# Reshaping a nanobody against a DUF4426 protein

The binder covers a set of strands, their neighboring loops and a short helix on a DUF4426 domain-containing protein from Xanthomonadaceae. This surface mixes hydrophobic patches with charged side chains.

Target sequence: MEEATVRSGDVSIRASVVPTASLNPVVASRYGIQSGPGVVLLLVGVRQGEGMQETALPARITATATDLRGTRTRIELREIRTGELVDYAGTVRVTPPETLRFELEAEHAAGAPSGLSFSRDLYP

Starting nanobody: QVQLVETGGGLVQPGGSLRLSCTASGFNLDYAAMTWYRQAPGKQRELVAVINDILFYQNYTDSVRGRFTISRDNTKNMVYLQMNSLKPEDTAVYYCNVDGSDSWGQGTQVTVSS

The two are predicted to dock like this:
């Protein structure tokens, strides 16, 4: 499992991209998504602090994916809460094999917005 | 059909330790966010711990932070809760679950008493 991460001060952004075909239906339902061929899940979490003091930090997240032709797609994220844990989930359709560049910006109460960019190669 | 079975509970003295296990059958734990909850008599079920390996994240309710550790072994399809420095307030039936599920197993009783 590849996780993209960035830390700025005591705030970190973590993101993972998972093929929805790999998800158990219970898990897909939890994230409010319809699994299918060529559908990938983007899961994002924003955290504050370190170690055992690390907590979820609610954020407004802007997410886009750009393909190699330069076509940009906005990824709509929904909030997923378990107690005080908060994460954000959304999907994007791809035509594997495909490379996507993800760009995330998180606005939160802990300071200046935080950003994370990364690329993923997506296979059938 | 998902089936989760909790084991490892028992009677222990204050300050003692227990390790709870959660075994899944009919369901692969890969990519699932897994939780432990507990329910004391006359109280509502409360979240104790959560683990999400997709984001490499673990979190705990404040009353157990630093004493309990959630972990998972996906090769064995198991989730664990290591409970150290147990207190009488930890007495409850403990349940594991897939995050967001309303389906609960029988749980495992933990009793911390002198």
């Amino acid at each position: 499992m590849e996780e993209a991460t960035v830390r700025s001060g005591d705030v970190s952004i973590r993101a993972s991209v998972v093929p929805t075909a790999s998800l158990n239906p219970v898990v897909a339902s939890r994230y409010g998504i319809q699994s299918g061929p060529g559908v990938v899940l983007l899961l994002v979490g924003v955290r504050q602090g370190e170690g055992m003091q690390e907590t979820a930090l609610p954020a407004r997240i802007t997410a886009t994916a750009t393909d190699l032709r330069g076509t940009r797609t906005r990824i709509e994220l929904r909030e997923i809460r378990t107690g005080e844990l908060v994460d954000y989930a959304g999907t994007v359709r791809v035509t594997p094999p495909e490379t996507l560049r993800f760009e995330l910006e998180a606005e939160h109460a802990a300071g200046a917005p935080s950003g994370l960019s990364f690329s993923r190669d997506l296979y059938p | 059909q998902v089936q989760l079975v909790e084991t490892g509970g028992g009677l222990v003295q204050p300050g003692g330790s227990l390790r709870l296990s959660c075994t899944a059958s009919g369901f692969n734990l890969d990519y699932a966010a897994m939780t432990w909850y507990r329910q004391a008599p006359g109280k509502q079920r409360e979240l104790v711990a959560v683990i999400n390996d997709i984001l490499f994240y673990q979190n705990y309710t404040d009353s157990v932070r630093g004493r309990f550790t959630i972990s998972r072994d996906n090769t064995k399809n198991m989730v664990y809760l290591q409970m150290n420095s147990l207190k009488p307030e930890d007495t409850a039936v403990y349940y594991c679950n897939v995050d967001g599920s309303d389906s609960w197993g029988q749980g495992t009783q933990v009793t911390v008493s002198s």

All structures and outcomes here are computed predictions, not laboratory measurements. Numbering is sequential along each chain rather than by an antibody scheme. Each variant changes the binder and is compared with the baseline, the best design so far.

## 1. Y31F+L55V

Q: In CDR1, binder Y31 rests on target M1, V18, S22 and L23. In CDR2, L55 lies against target R14, A15, L43 and D87. Would Y31F+L55V be worth keeping?

A: No, predicted binding declines. The binder has no reliable modelled placement, so contacts cannot show which change is responsible.

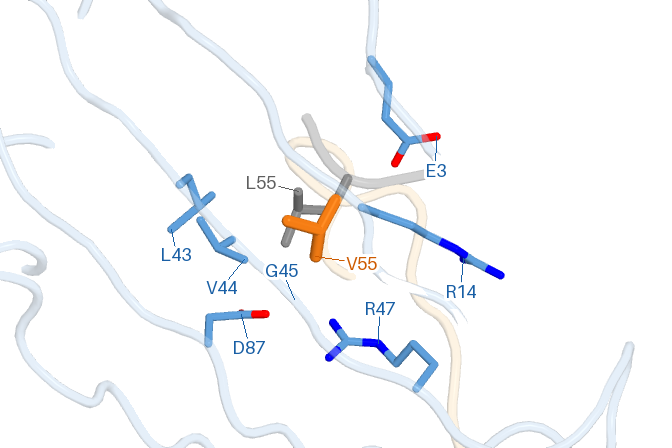
L55V near target R14, L43 and D87, with the old side chain gray, the new one orange and target residues blue. In every panel, a dashed line is a polar contact in that particular model; a bond that most other predictions lack is treated as absent in the text.

## 2. N52S

Q: Binder N52, in CDR2, only grazes target Y31, L43 and D87. Is N52S an upgrade?

A: No, it is a predicted sideways move. Serine makes no lasting contact, suggesting that this position contributes little at this stage.

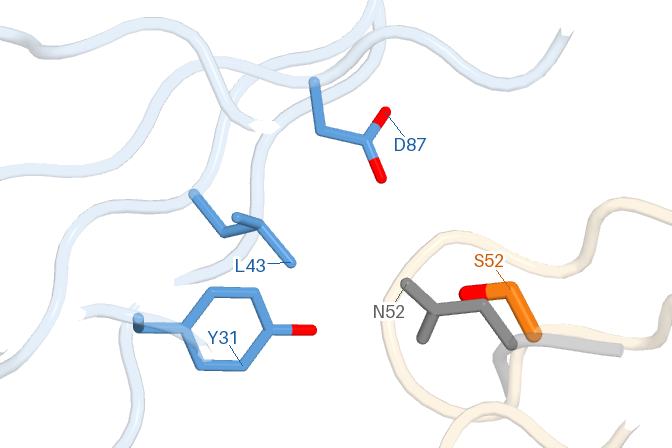
N52S with target Y31, L43 and D87.

## 3. N59E

Q: Binder N59, in CDR2, just brushes target E54. Would binding be better or worse after N59E?

A: Better, by prediction, and this becomes the baseline. Glutamate forms a salt bridge with target R47, hydrogen-bonds to T55 and the A56 backbone, and packs against E84 and L85. Pairing with the arginine probably outweighs repulsion from E84.

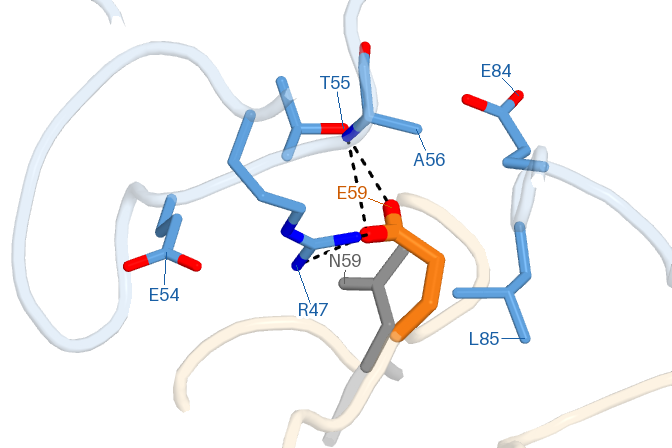
N59E with target R47, T55, A56, E84 and L85.

## 4. F56Y

Q: Binder F56, in CDR2, leans on target E3 and makes a backbone hydrogen bond to R14. Does F56Y weaken the interaction?

A: No, the modelled interaction is essentially unaffected, and the baseline stays. Tyrosine keeps both contacts and adds a hydrogen bond to the target's M1 backbone, perhaps worth little at a chain end.

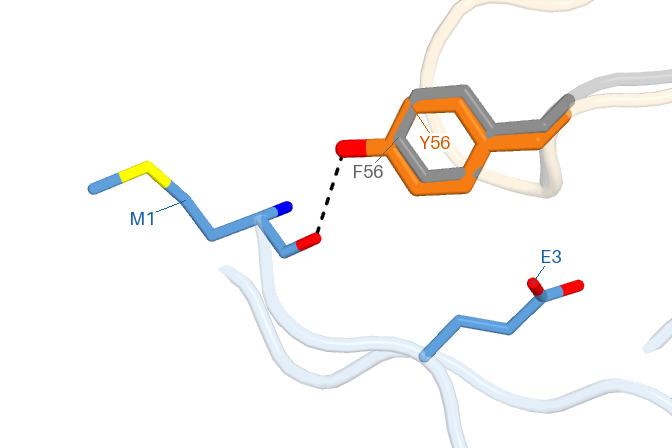
F56Y beside target M1 and E3.

## 5. N52Y

Q: Binder N52 now hydrogen-bonds to target D87. Would N52Y be worth adopting?

A: No, predicted binding falls sharply, and no dependable bound arrangement emerges. Since serine was tolerated earlier, the ring's bulk is the likelier problem.

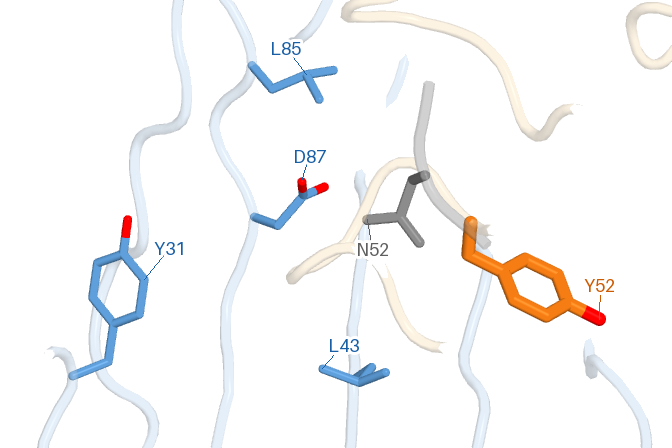
N52Y with target Y31, L43, L85 and D87.

## 6. A33I+F56G

Q: Binder A33, in CDR1, has no consistent contact, while F56 touches target E3 and R14. Is A33I+F56G an upgrade?

A: Yes, a predicted upgrade, and both changes join the baseline. Isoleucine reaches target Y31 and T82, while glycine scarcely meets R14. Added hydrophobic packing or a freer CDR2 could explain the gain, but neither change is tested alone.

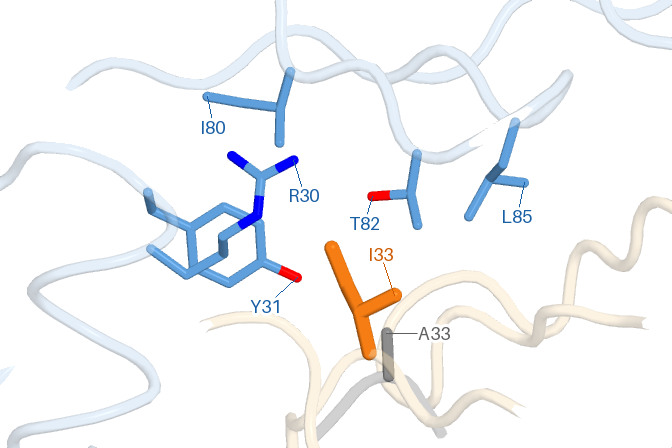
A33I with target Y31, I80 and T82.

## 7. Y31I+G56Q

Q: Binder Y31 covers target V18, S22 and L23, and G56 skims R14. Would binding be better or worse after Y31I+G56Q?

A: Much worse, in the prediction. Isoleucine trades that patch for target M1 and a backbone hydrogen bond to N24. Glutamine contacts target E3 and R14, while binder I33 and V50 lose T82. The missing aromatic ring may matter, though the changes cannot be separated.

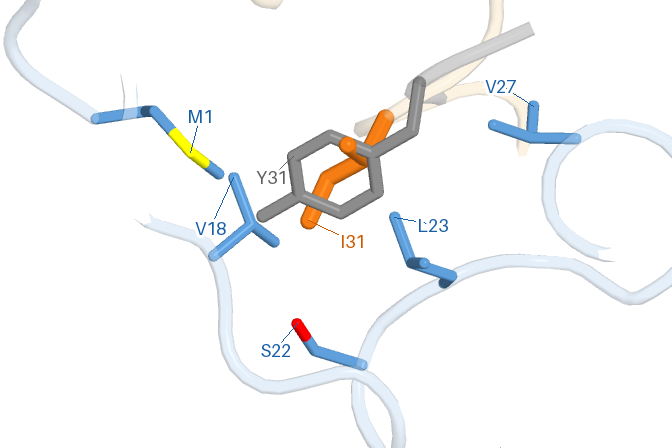
Y31I near target M1, V18, S22 and L23.

## 8. I33L+Y57K

Q: Binder I33 sits against target Y31 and T82. Y57, in CDR2, packs against target R14, G45 and R47 and hydrogen-bonds to the R14 backbone. Does I33L+Y57K weaken the interaction?

A: Yes, it is predicted to. Leucine makes only glancing contact. Lysine gains a salt bridge with target E54, but binder E59 loses its own with R47. A poor exchange of charge pairs or looser packing could be responsible.

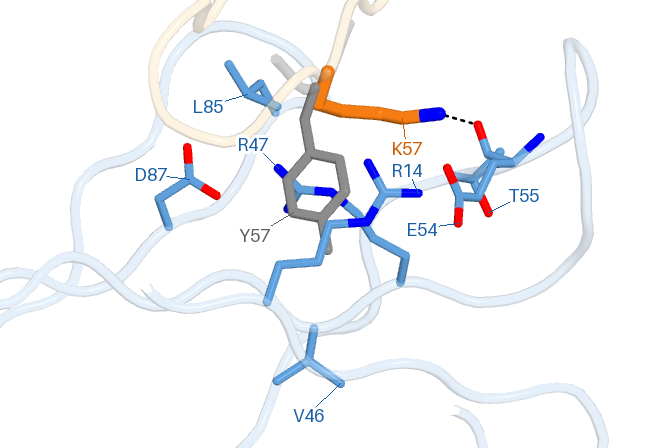
Y57K with target R14, R47, E54 and L85.

## 9. Y57S

Q: Binder Y57 still lies across target R14, G45 and R47. Would Y57S be worth keeping?

A: Yes, predicted binding improves, giving a new baseline. Serine retains only the contact with target R47, while binder G56 gains a backbone hydrogen bond to R14 and L55 reaches D87. A smaller side chain may let CDR2 settle better.

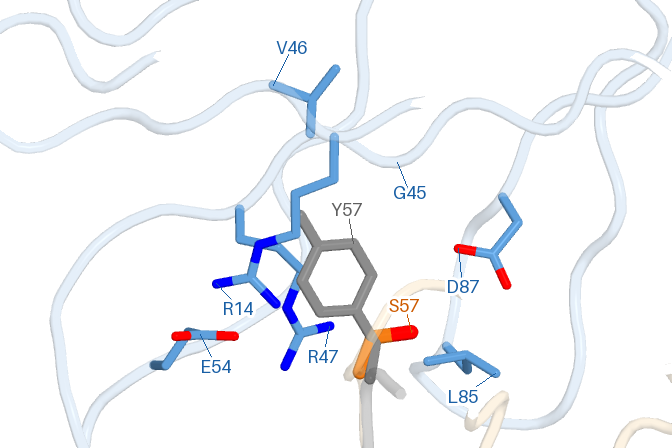
Y57S with target R14, G45 and R47.

## 10. I54L

Q: Binder I54, in CDR2, rests on target L43. Is I54L an upgrade?

A: No, the prediction is about level, so isoleucine stays. Leucine keeps target L43 and adds V18 and a backbone hydrogen bond to S16. Either hydrophobic shape seems to suit this spot.

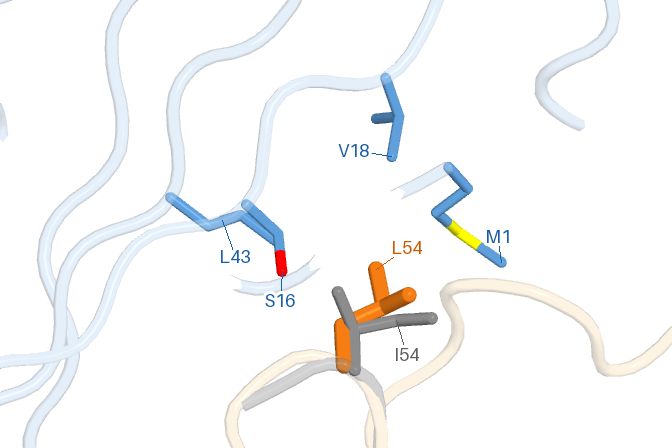
I54L with target S16, V18 and L43.

## 11. Y31F+D99E

Q: Binder Y31 packs against target V18 and L23, with a backbone hydrogen bond to target Y31. D99, in CDR3, forms a salt bridge with target R30 and a hydrogen bond with T82. Would binding be better or worse after Y31F+D99E?

A: Far worse, as modelled. Phenylalanine preserves tyrosine's contacts. Glutamate still touches target R30 and T82 but loses both polar bonds. Its extra length probably misplaces the carboxylate, although the lost tyrosine hydroxyl may also count.

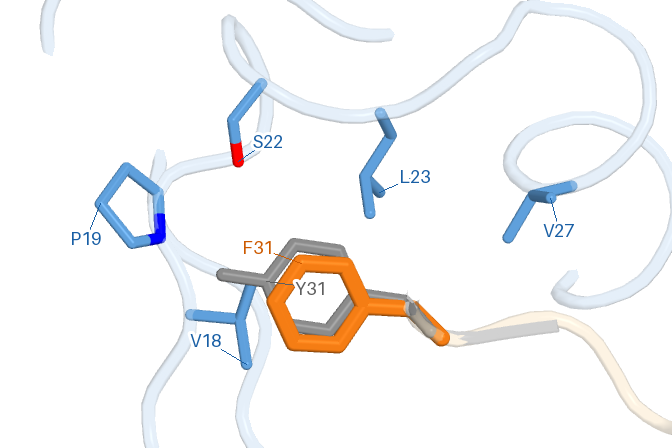
Y31F with target V18, S22 and L23.

## 12. D99G

Q: Binder D99 bridges target R30 and T82. Does D99G weaken the interaction?

A: Yes, the predicted loss is large. Only a backbone hydrogen bond to target R30 remains at this position. This single change suggests that the carboxylate is an anchor, consistent with the previous variant.

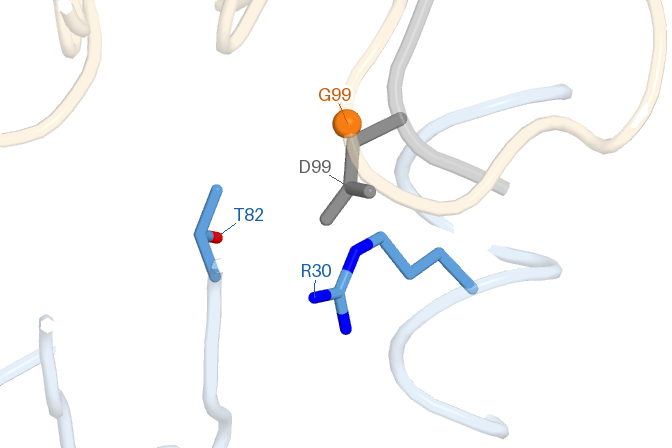
D99G beside target R30 and T82.

## 13. I33L+S101R

Q: Binder I33 contacts target Y31, and S101, in CDR3, hardly reaches V26. Would I33L+S101R be worth adopting?

A: No, predicted binding drops steeply. Both new residues touch what the old ones did, so the contacts do not explain the loss. I33L appears in an earlier setback too, but never alone.

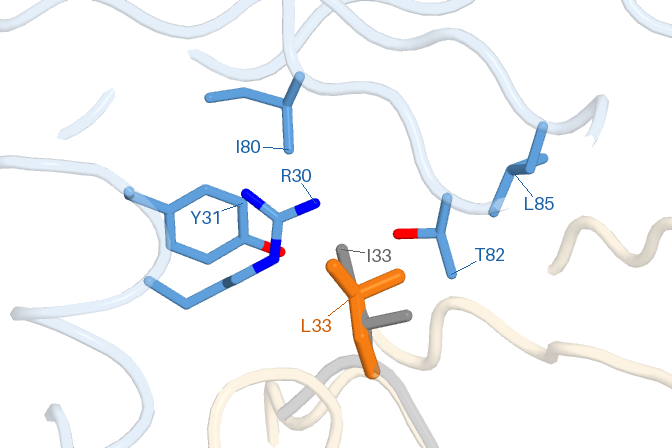
I33L with target R30, Y31 and T82.

## 14. L55G

Q: Binder L55 packs against target R14, A15, L43, V44 and D87, with a backbone hydrogen bond to R14. Is L55G an upgrade?

A: Yes, it is a predicted upgrade and becomes the baseline. Glycine makes just a backbone hydrogen bond to target E3. Elsewhere, binder Y31 gains target L43, I33 regains T82, and N52 reaches L85. Removing the side chain may let these neighbors sit closer.

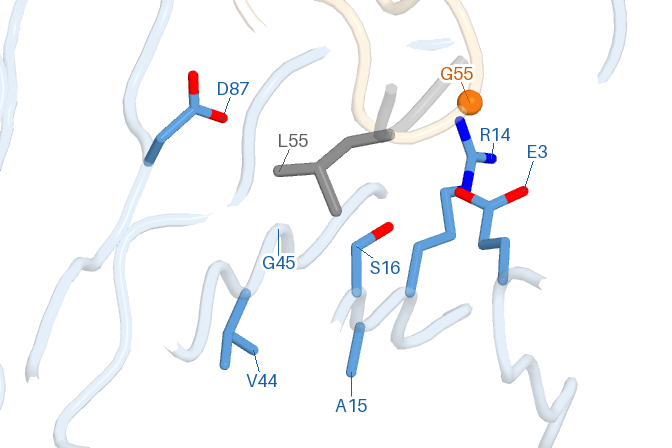
L55G with target E3, R14, A15 and D87.

## 15. N52K+E59N

Q: Binder N52 touches target L85 and hydrogen-bonds to D87. E59 pairs with target R47 and contacts A56, E84 and L85. Would binding be better or worse after N52K+E59N?

A: The prediction is much worse. Lysine forms a salt bridge with target D87 but sits near the positive R47. Asparagine keeps only target L85. Undoing the earlier gain at position 59 probably hurts, and lysine may add to the cost.

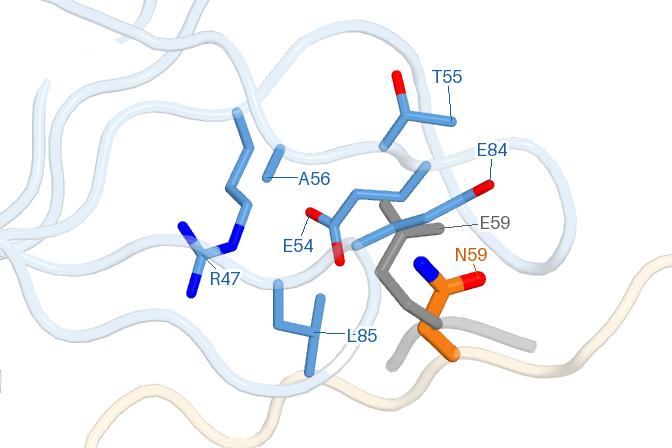
E59N with target R47, A56, E84 and L85.

## 16. N52K+E59Y

Q: Binder N52 still bonds to target D87, and E59 to R47 and A56. Does N52K+E59Y weaken the interaction?

A: Yes, the modelled interaction weakens greatly. Lysine again pairs with target D87, while tyrosine lies against G83 and E84 without engaging R47. Both lysine variants lose the R47 salt bridge, so lysine's own effect remains unknown.

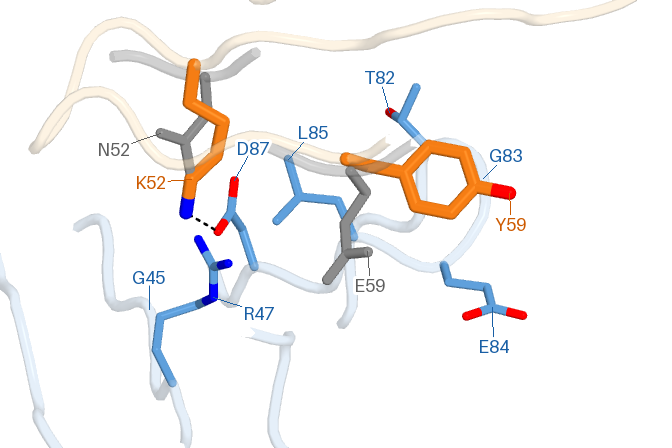
N52K+E59Y with target R47, G83, E84 and D87.

## The resulting design

The best design is variant 14, carrying A33I+L55G+F56G+Y57S+N59E. It is predicted to bind far better than the starting nanobody, with a confidently modelled interface.

Final sequence: QVQLVETGGGLVQPGGSLRLSCTASGFNLDYAIMTWYRQAPGKQRELVAVINDIGGSQEYTDSVRGRFTISRDNTKNMVYLQMNSLKPEDTAVYYCNVDGSDSWGQGTQVTVSS

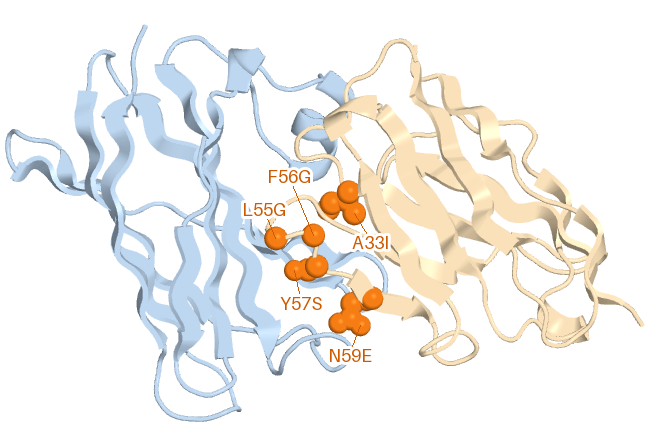
The final complex, with the target pale blue, the binder pale orange and the changed side chains as orange spheres.

## What this target wants

The predictions favor two acidic anchors on the binder: aspartate at 99 for target R30 and T82, and glutamate at 59 for target R47.

They also favor hydrophobic packing around these anchors. Binder F27 meets target N24 and V27, binder Y31 covers V18, L23 and L43, and binder I33 and V50 share target T82. Binder position 54 accepts isoleucine or leucine against target L43, and a compact asparagine at 52 reaches target D87.

Small residues are favored at binder positions 55–57, where Gly-Gly-Ser replaces three bulky side chains, though glycine at 56 is supported only alongside A33I.

The changes to avoid are those that disrupt either acidic anchor or put a large ring at binder position 52. Replacing binder Y31 or I33, or adding a positive charge, accompanies predicted losses, but only in paired changes. Extra contacts alone do not ensure better predicted binding.